# Fitting a nanobody to a bacterial sorting domain

This site poses a mixed chemical problem: its strands and loops set oily side chains beside charged ones, so a binder must cover the former without stranding the latter. The target is a bacterial secretion system C-terminal sorting domain-containing protein. All structures and binding changes here come from computation, not experiment.

Target: MITPNEFAISQNYPNPFNPTTVISFSLPVAGLVNLEVFNINGRNVGSAQDRPLRDGWMEAGQHNITFDGSDLPSGIYFARMTAEDYTQTQKLVLLK

Starting nanobody: QVKLQESGGGLVQPGESLTLSCAVSVRLGGIRSVGWYRQAPGKQREMVASINTDGKTHYLDSVKGRFTVSRDNTKNTVKLQMNSLKPEDTAIYYCNALRRPSRFSAFYWGQGTQVTVSS

Structure prediction before any mutation:
């Protein structure tokens, strides 16, 4: 169970999604955060470059990030959040 | 694997300056954001300063205006200039970085360097 005093990434909502979903995560302290979405082959899903959804300083608190899968084929994707020593992955299901 | 090595810590008097350096074993072009954290005895580790790949910086409010973070991709180093040091700045300082591409574990930590500001 997620609390405001822990690092956590929540299951995205809606899931399955079409074409957008919200990825939610919590930070108990301010710090560097990396949030990336990958396909099943382990490649970042974005433009022609390796682009995370978030990369850098974020304040403590609850965060909600919209992920837009409009340009992606239906399938399974993974959102990985990393902060300090925390790394966790959520499965995202895109059904168009 | 990325290795990070901090240096430049020491014992100083209030109001003095120190420059910390973080040497990174891979080229900084292969590193995303880099941050400096500190941890005093009995306290939670707190983020002090960060610099991202485009050079944008961010600082903890209590050090803003006194500390400056910079990165030198030519020397593969990230520096933290600490001016007007106070006893409350006493801590072990760690650099922390995410390697690019991020197939591996997310953030790498250095061993830390002690900064002591006498009271």
């Amino acid at each position: 169970m997620i609390t405001p005093n822990e690092f956590a990434i929540s299951q995205n909502y809606p899931n399955p999604f079409n074409p957008t979903t919200v990825i939610s995560f919590s930070l108990p302290v301010a710090g560097l955060v990396n949030l990336e979405v990958f396909n099943i082959n382990g490649r970042n899903v974005g433009s022609a470059q390796d682009r995370p959804l978030r990369d850098g300083w974020m304040e403590a608190g609850q965060h909600n990030i919209t992920f837009d899968g409009s340009d992606l084929p239906s399938g399974i994707y993974f959102a990985r959040m990393t902060a300090e020593d925390y790394t966790q992955t959520q499965k995202l299901v895109l059904l168009k | 694997q990325v290795k990070l090595q901090e240096s430049g810590g020491g014992l100083v008097q209030p109001g003095e300056s120190l420059t910390l350096s973080c040497a990174v074993s891979v080229r900084l072009g292969g590193i995303r954001s880099v941050g400096w954290y500190r941890q005093a005895p009995g306290k939670q580790r707190e983020m002090v300063a960060s610099i991202n790949t485009d050079g944008k910086t961010h600082y903890l409010d209590s050090v803003k205006g006194r500390f400056t973070v910079s990165r030198d991709n030519t020397k593969n180093t990230v520096k933290l200039q600490m001016n007007s040091l106070k006893p409350e700045d006493t801590a072990i300082y760690y650099c922390n970085a995410l390697r690019r591409p991020s197939r591996f574990s997310a953030f790498y930590w250095g061993q830390g360097t002690q900064v002591t500001v006498s009271s």

Numbering is sequential along each chain, not by an antibody scheme. Residues are the binder's unless assigned to the target, and CDR1 to CDR3 are its variable loops.

## Trial 1

How would S33K/F107W change the interaction with the target?

Prediction: It weakens greatly, so the starting design remains the running best. S33 (CDR1) hydrogen-bonds to target D55 and touches target L32, while F107 (CDR3) rests on target L32, N34, T82 and A83. No reliable pose emerges; either larger side chain may crowd this patch.

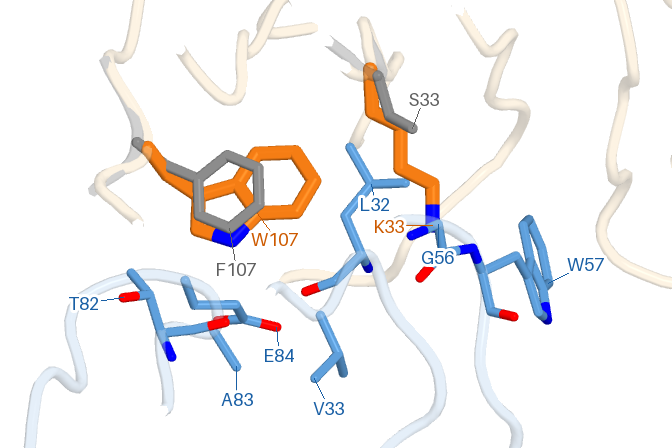
S33K/F107W overlaid on the earlier pose near target L32 and T82, with old side chains gray, new ones orange and target residues blue. Only one of the repeated predictions is pictured each time, with dashes for its possible hydrogen bonds; the text goes by what most predictions agree on, which may be fewer bonds.

## Trial 2

Before we order K56D/S102G/A106D, does it hurt binding?

Prediction: No, it is essentially neutral, and is not kept. In CDR3, D106 gains a salt bridge to target R80 and F104 settles against target F38 and R80, but G102 loses serine's hydrogen bond to target E36. These changes may cancel. Position 56 (CDR2) has no lasting contact either way.

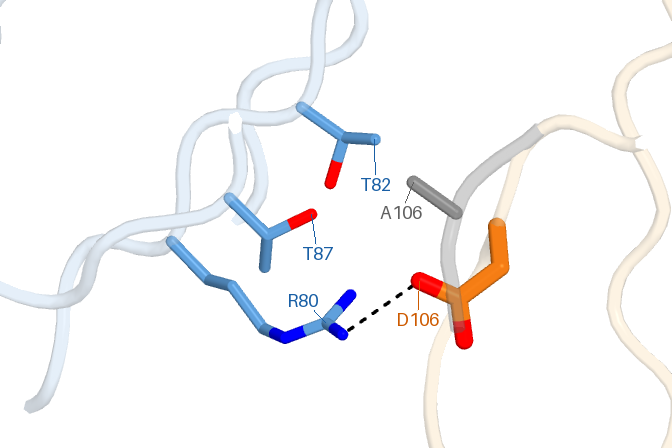
A106D beside target R80, T82 and T87.

## Trial 3

After T53S/S102R/R103V, does binding go down?

Prediction: Yes, it goes down, and the running best stands. R102 loses the hydrogen bond to target E36 without forming a salt bridge. Position 103 trades a glancing contact with target R80 for one with target G42, and position 53 (CDR2) stays uninvolved. Since trial 2 tolerates losing that hydrogen bond, its loss is an incomplete explanation.

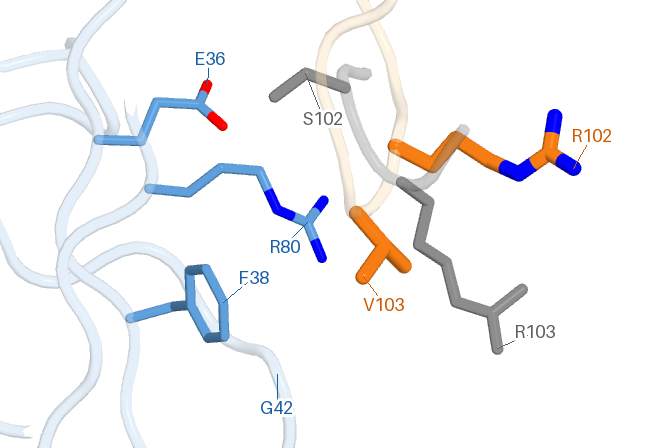
S102R/R103V near target E36, G42 and R80.

## Trial 4

Given T53S/R103V/S105Y, would the binder hold on more firmly?

Prediction: Yes, and this becomes the running best. S105 (CDR3) has no lasting contact, whereas Y105 lies against target N34, E36, R51 and P52. It hydrogen-bonds to the backbone of target D50, and through its own backbone to target E36 and R80. Nearby, R100 gains a salt bridge to target D50. The other substitutions also appear in trial 3, so the broad, polar-tipped tyrosine is the likeliest contributor.

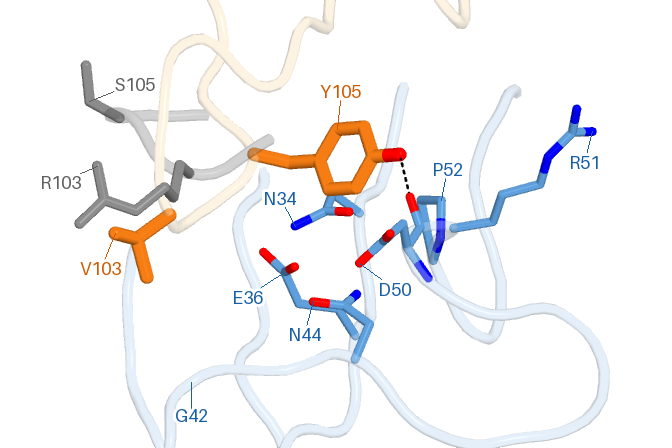
S105Y/R103V near target N34, E36 and P52, with the old binder overlaid on the new pose.

## Trial 5

Does R32D/H58I/F107N bind more tightly than the running best?

Prediction: No, binding is far weaker, and the variant is dropped without a dependable pose. R32 (CDR1) pairs with target D55, which aspartate would probably repel. The variant also removes the H58 ring (CDR2) from target W57 and puts a polar amide in F107's largely nonpolar seat.

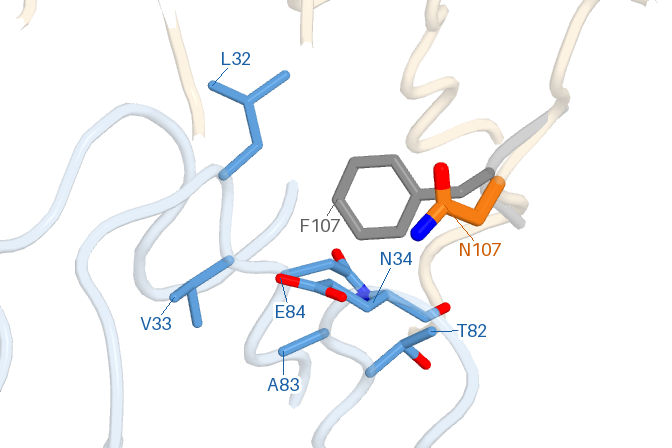
F107N overlaid on the earlier pose near target L32, V33 and T82.

## Trial 6

How would S50V/H58I/F107I change the interaction?

Prediction: It weakens sharply, leaving no credible pose and the running best unchanged. S50 (CDR2) and H58 both lean on target W57. All the replacements are hydrophobic, but their branched shapes may fit poorly where a small serine and flat rings sit.

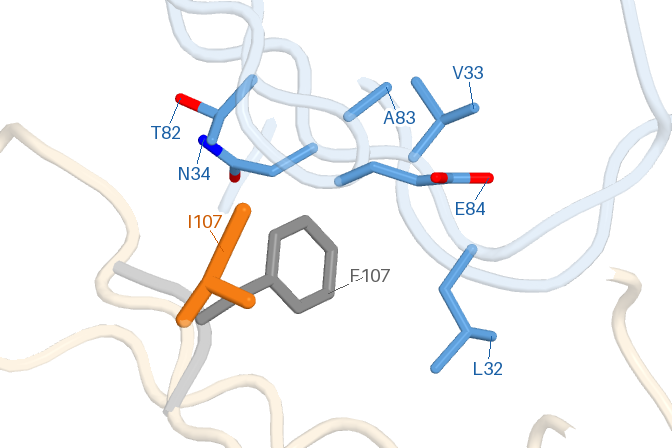
F107I overlaid on the earlier pose near target L32, V33 and T82.

## Trial 7

Before H58Y/R100Y/F104Y goes on the order sheet, does it hurt binding?

Prediction: Yes, binding suffers badly, and the variant is discarded. Its pose is uncertain, but tyrosine cannot reproduce R100's salt bridge to target D50. It also adds bulk where H58 meets target W57, and a hydroxyl where F104 meets target F38 and R80.

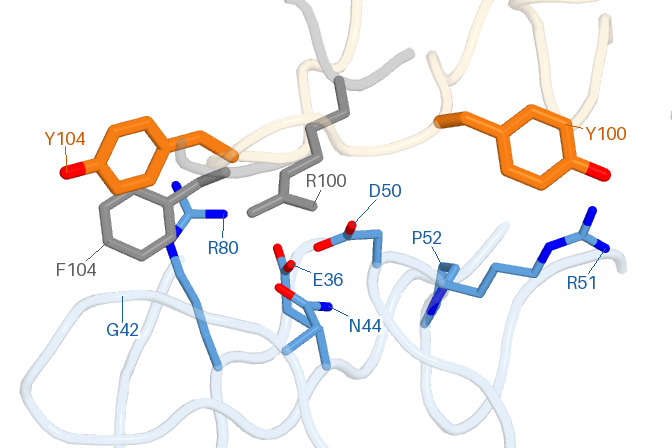
R100Y/F104Y overlaid on the earlier pose near target D50 and R80.

## Trial 8

Does binding fall after G29S/A106D?

Prediction: Yes, steeply, so neither substitution is kept here. Neither G29 (CDR1) nor A106 holds a lasting contact in the running best, and the variant has no reliable pose. The contacts do not explain this result.

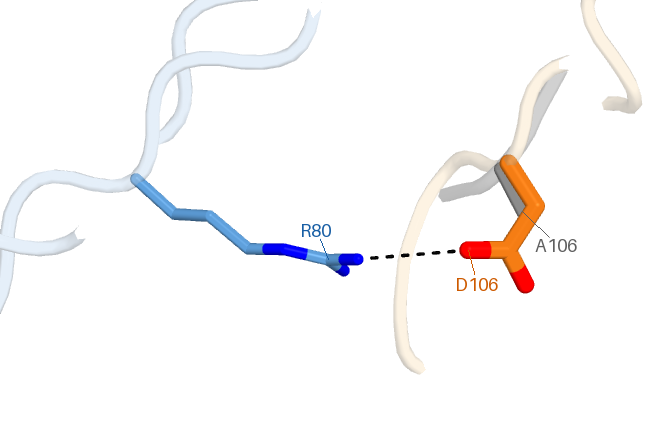
A106D with target R80.

## Trial 9

With S50K/F104Y/F107L, would the binder grip more firmly?

Prediction: No, far less firmly, and the running best stays. No convincing pose forms. Lysine may crowd target W57, tyrosine adds polarity by target F38, and leucine lacks F107's flat face against target L32. Their effects cannot be separated.

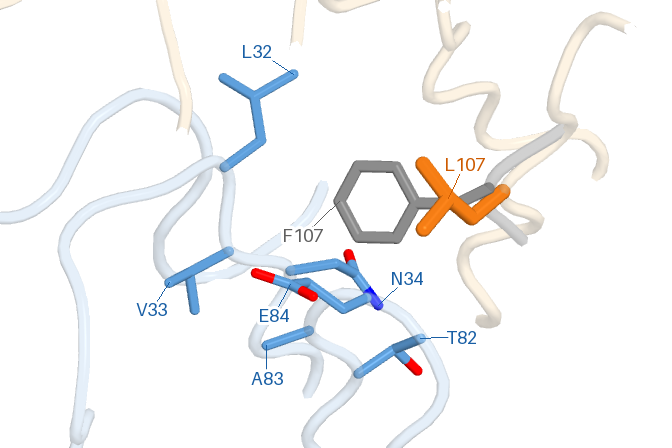
F107L overlaid on the earlier pose near target L32, V33 and T82.

## Trial 10

Is S33I/V103I/Y105S a tighter binder than the running best?

Prediction: No, it is weaker and is set aside. I33 keeps contact with target L32, and I103 gains packing on target F38 and G42. However, S105 only grazes target R80, giving up tyrosine's packing and hydrogen bonds, and R100's salt bridge disappears. This supports the reading of trial 4.

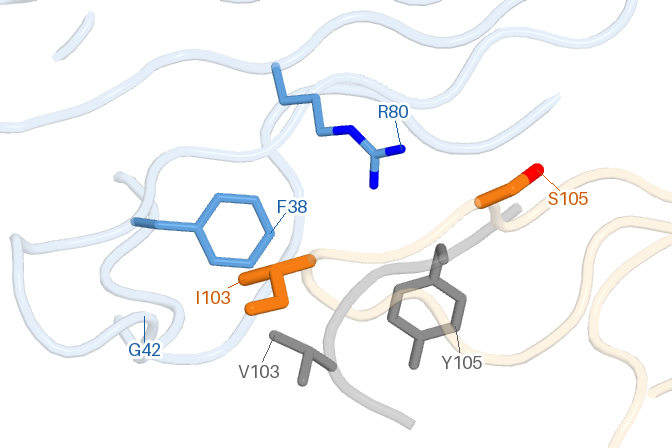
V103I/Y105S near target F38, G42 and R80, with the old binder overlaid on the new pose.

## Trial 11

What would R99Y/A106D do to the interaction?

Prediction: It strengthens, giving a new running best. D106 forms a salt bridge with target R80, which alanine cannot, and Y105 adds a backbone hydrogen bond to target N34. Position 99 (CDR3) has no lasting contact before or after. Charge pairing plausibly helps, but trials 2 and 8 show that A106D guarantees no gain.

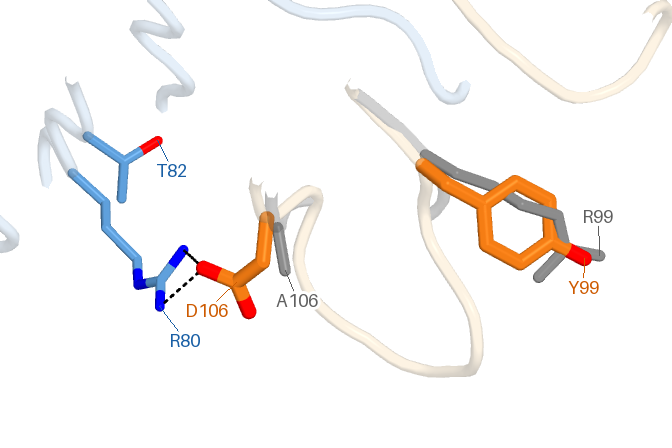
R99Y/A106D near target R80 and T82.

## Trial 12

Before ordering S50G/R100L/F107P, should we expect binding to suffer?

Prediction: Yes, severely, and the variant is rejected with no trustworthy pose. Glycine removes the S50 side chain now touching target L32, and leucine cannot pair with target D50. Proline removes F107's ring and may distort CDR3.

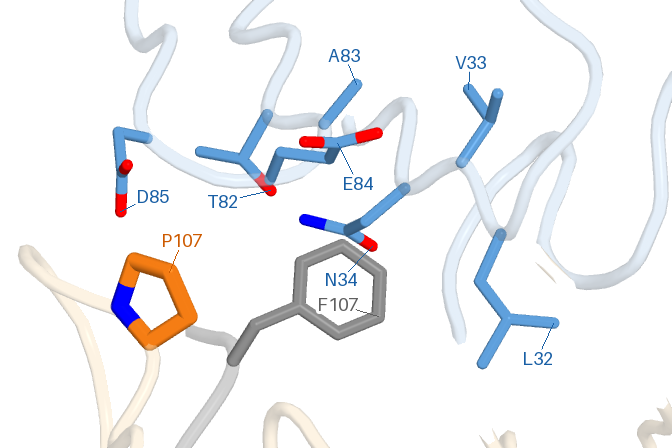
F107P overlaid on the earlier pose near target L32, T82 and A83.

## Trial 13

After G29S/I31V/Y59I, does binding go down?

Prediction: No, it goes up, and this becomes the running best. Positions 29 and 31 (CDR1) make no lasting contact before or after. Position 59 (CDR2) loses a faint touch on target W57, while neighbouring H58 gains a hydrogen bond to that residue. The benefit may be indirect, through loop shape. G29S, also present in trial 8, evidently is not always harmful.

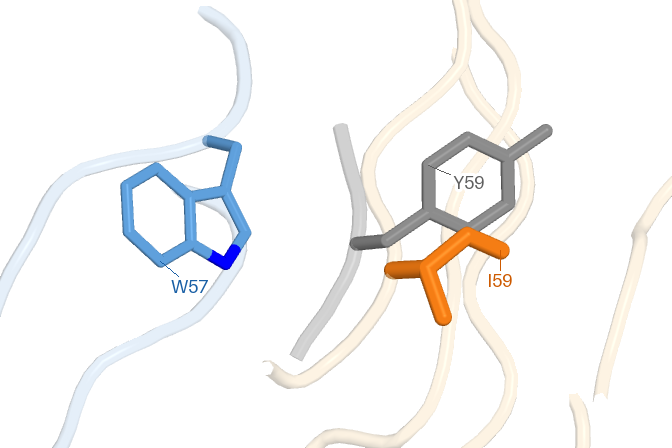
Y59I near target W57.

## Trial 14

Had R100G/V103I/F104I been introduced, would the hold be firmer?

Prediction: No, much looser, so the running best stands. V103 only brushes the target, but the other substitutions remove the salt bridge to target D50 and the ring against target F38 and R80. Either loss could explain why no dependable pose appears.

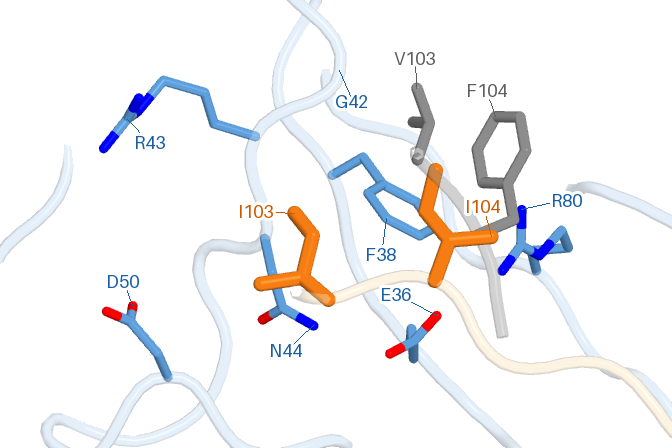
V103I/F104I near target F38, G42 and R80.

## Trial 15

Does H58V/D106Y bind more tightly than the running best?

Prediction: No, far more weakly, and it is dropped. The pose is unresolved. Valine lacks the ring and polar atoms that H58 offers target W57, while tyrosine lacks the charge that pairs with target R80.

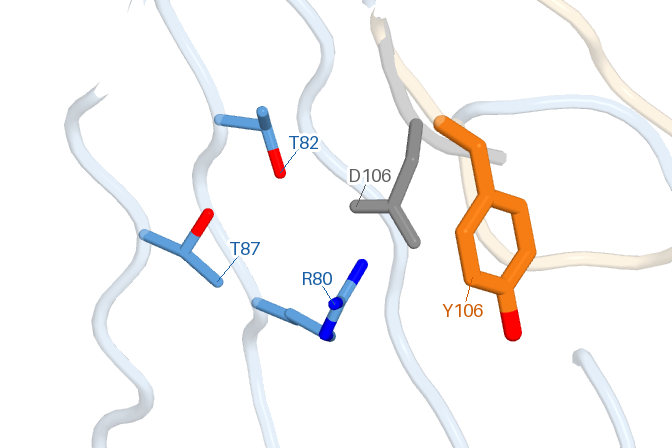
D106Y overlaid on the earlier pose near target R80, T82 and T87.

## Trial 16

How would R32W/G35V/F104M alter the interaction?

Prediction: It weakens greatly, with no reliable pose, and nothing is kept. Tryptophan removes R32's like-charge approach to target R51, but also its salt bridge to target D55. Valine at 35 (CDR1) may crowd target L32, which glycine just grazes, and flexible methionine may poorly replace F104's ring.

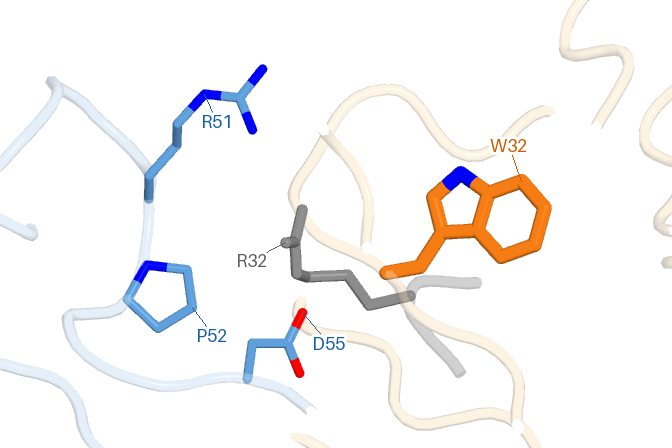
R32W near target R51, P52 and D55.

## Trial 17

Before we order S33D/H58I/Y105L, does it cost any binding?

Prediction: Yes, a great deal, and the running best stays. The binder adopts a different pose: D33 pairs with target K91, I58 meets target V93 and L95, and L105 meets target F38 and F78. These contacts apparently cannot replace the earlier ones at target L32, W57 and E36.

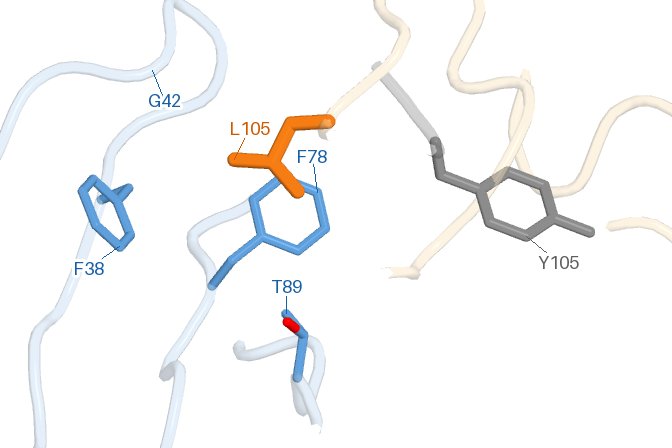
Y105L near target F38 and F78, with the old binder overlaid on the new pose.

## What this target wants

The best design comes from trial 13 and carries G29S/I31V/T53S/Y59I/R99Y/R103V/S105Y/A106D. Its modelled interface is confident, and its predicted binding is far better than the start's.

Final nanobody: QVKLQESGGGLVQPGESLTLSCAVSVRLSGVRSVGWYRQAPGKQREMVASINSDGKTHILDSVKGRFTVSRDNTKNTVKLQMNSLKPEDTAIYYCNALYRPSVFYDFYWGQGTQVTVSS

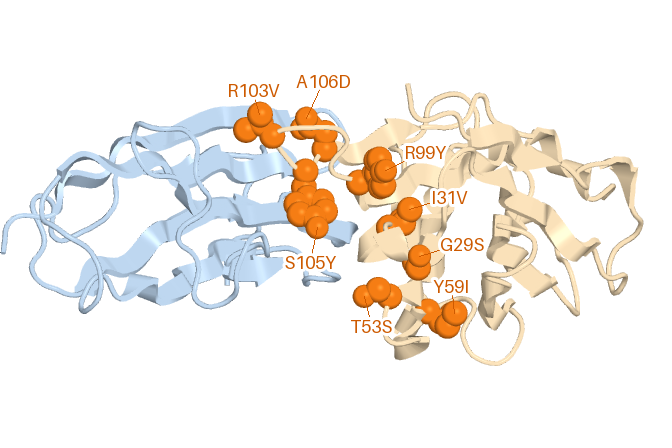
The final complex, with the target pale blue, the binder pale orange and side chains differing from the start as orange spheres.

The predictions favor rings on the target's strands: F107 over target L32, V33, T82 and A83, F104 against target F38 and R80, and Y105 across target E36 and P52. H58 adds packing and a hydrogen bond at target W57, while small serines at 33 and 50 fit beside target L32. Framework residues Y37, M47 and W109, never varied here, extend the contact surface.

They also favor complementary charges around these rings: R32 with target D55, R100 with target D50, framework R45 with target E84 and D85, and, depending on context, D106 with target R80.

Avoid breaking those pairs, enlarging the serines or replacing the rings, even with other aromatics. Because every trial combines substitutions, these are predicted trends rather than isolated effects.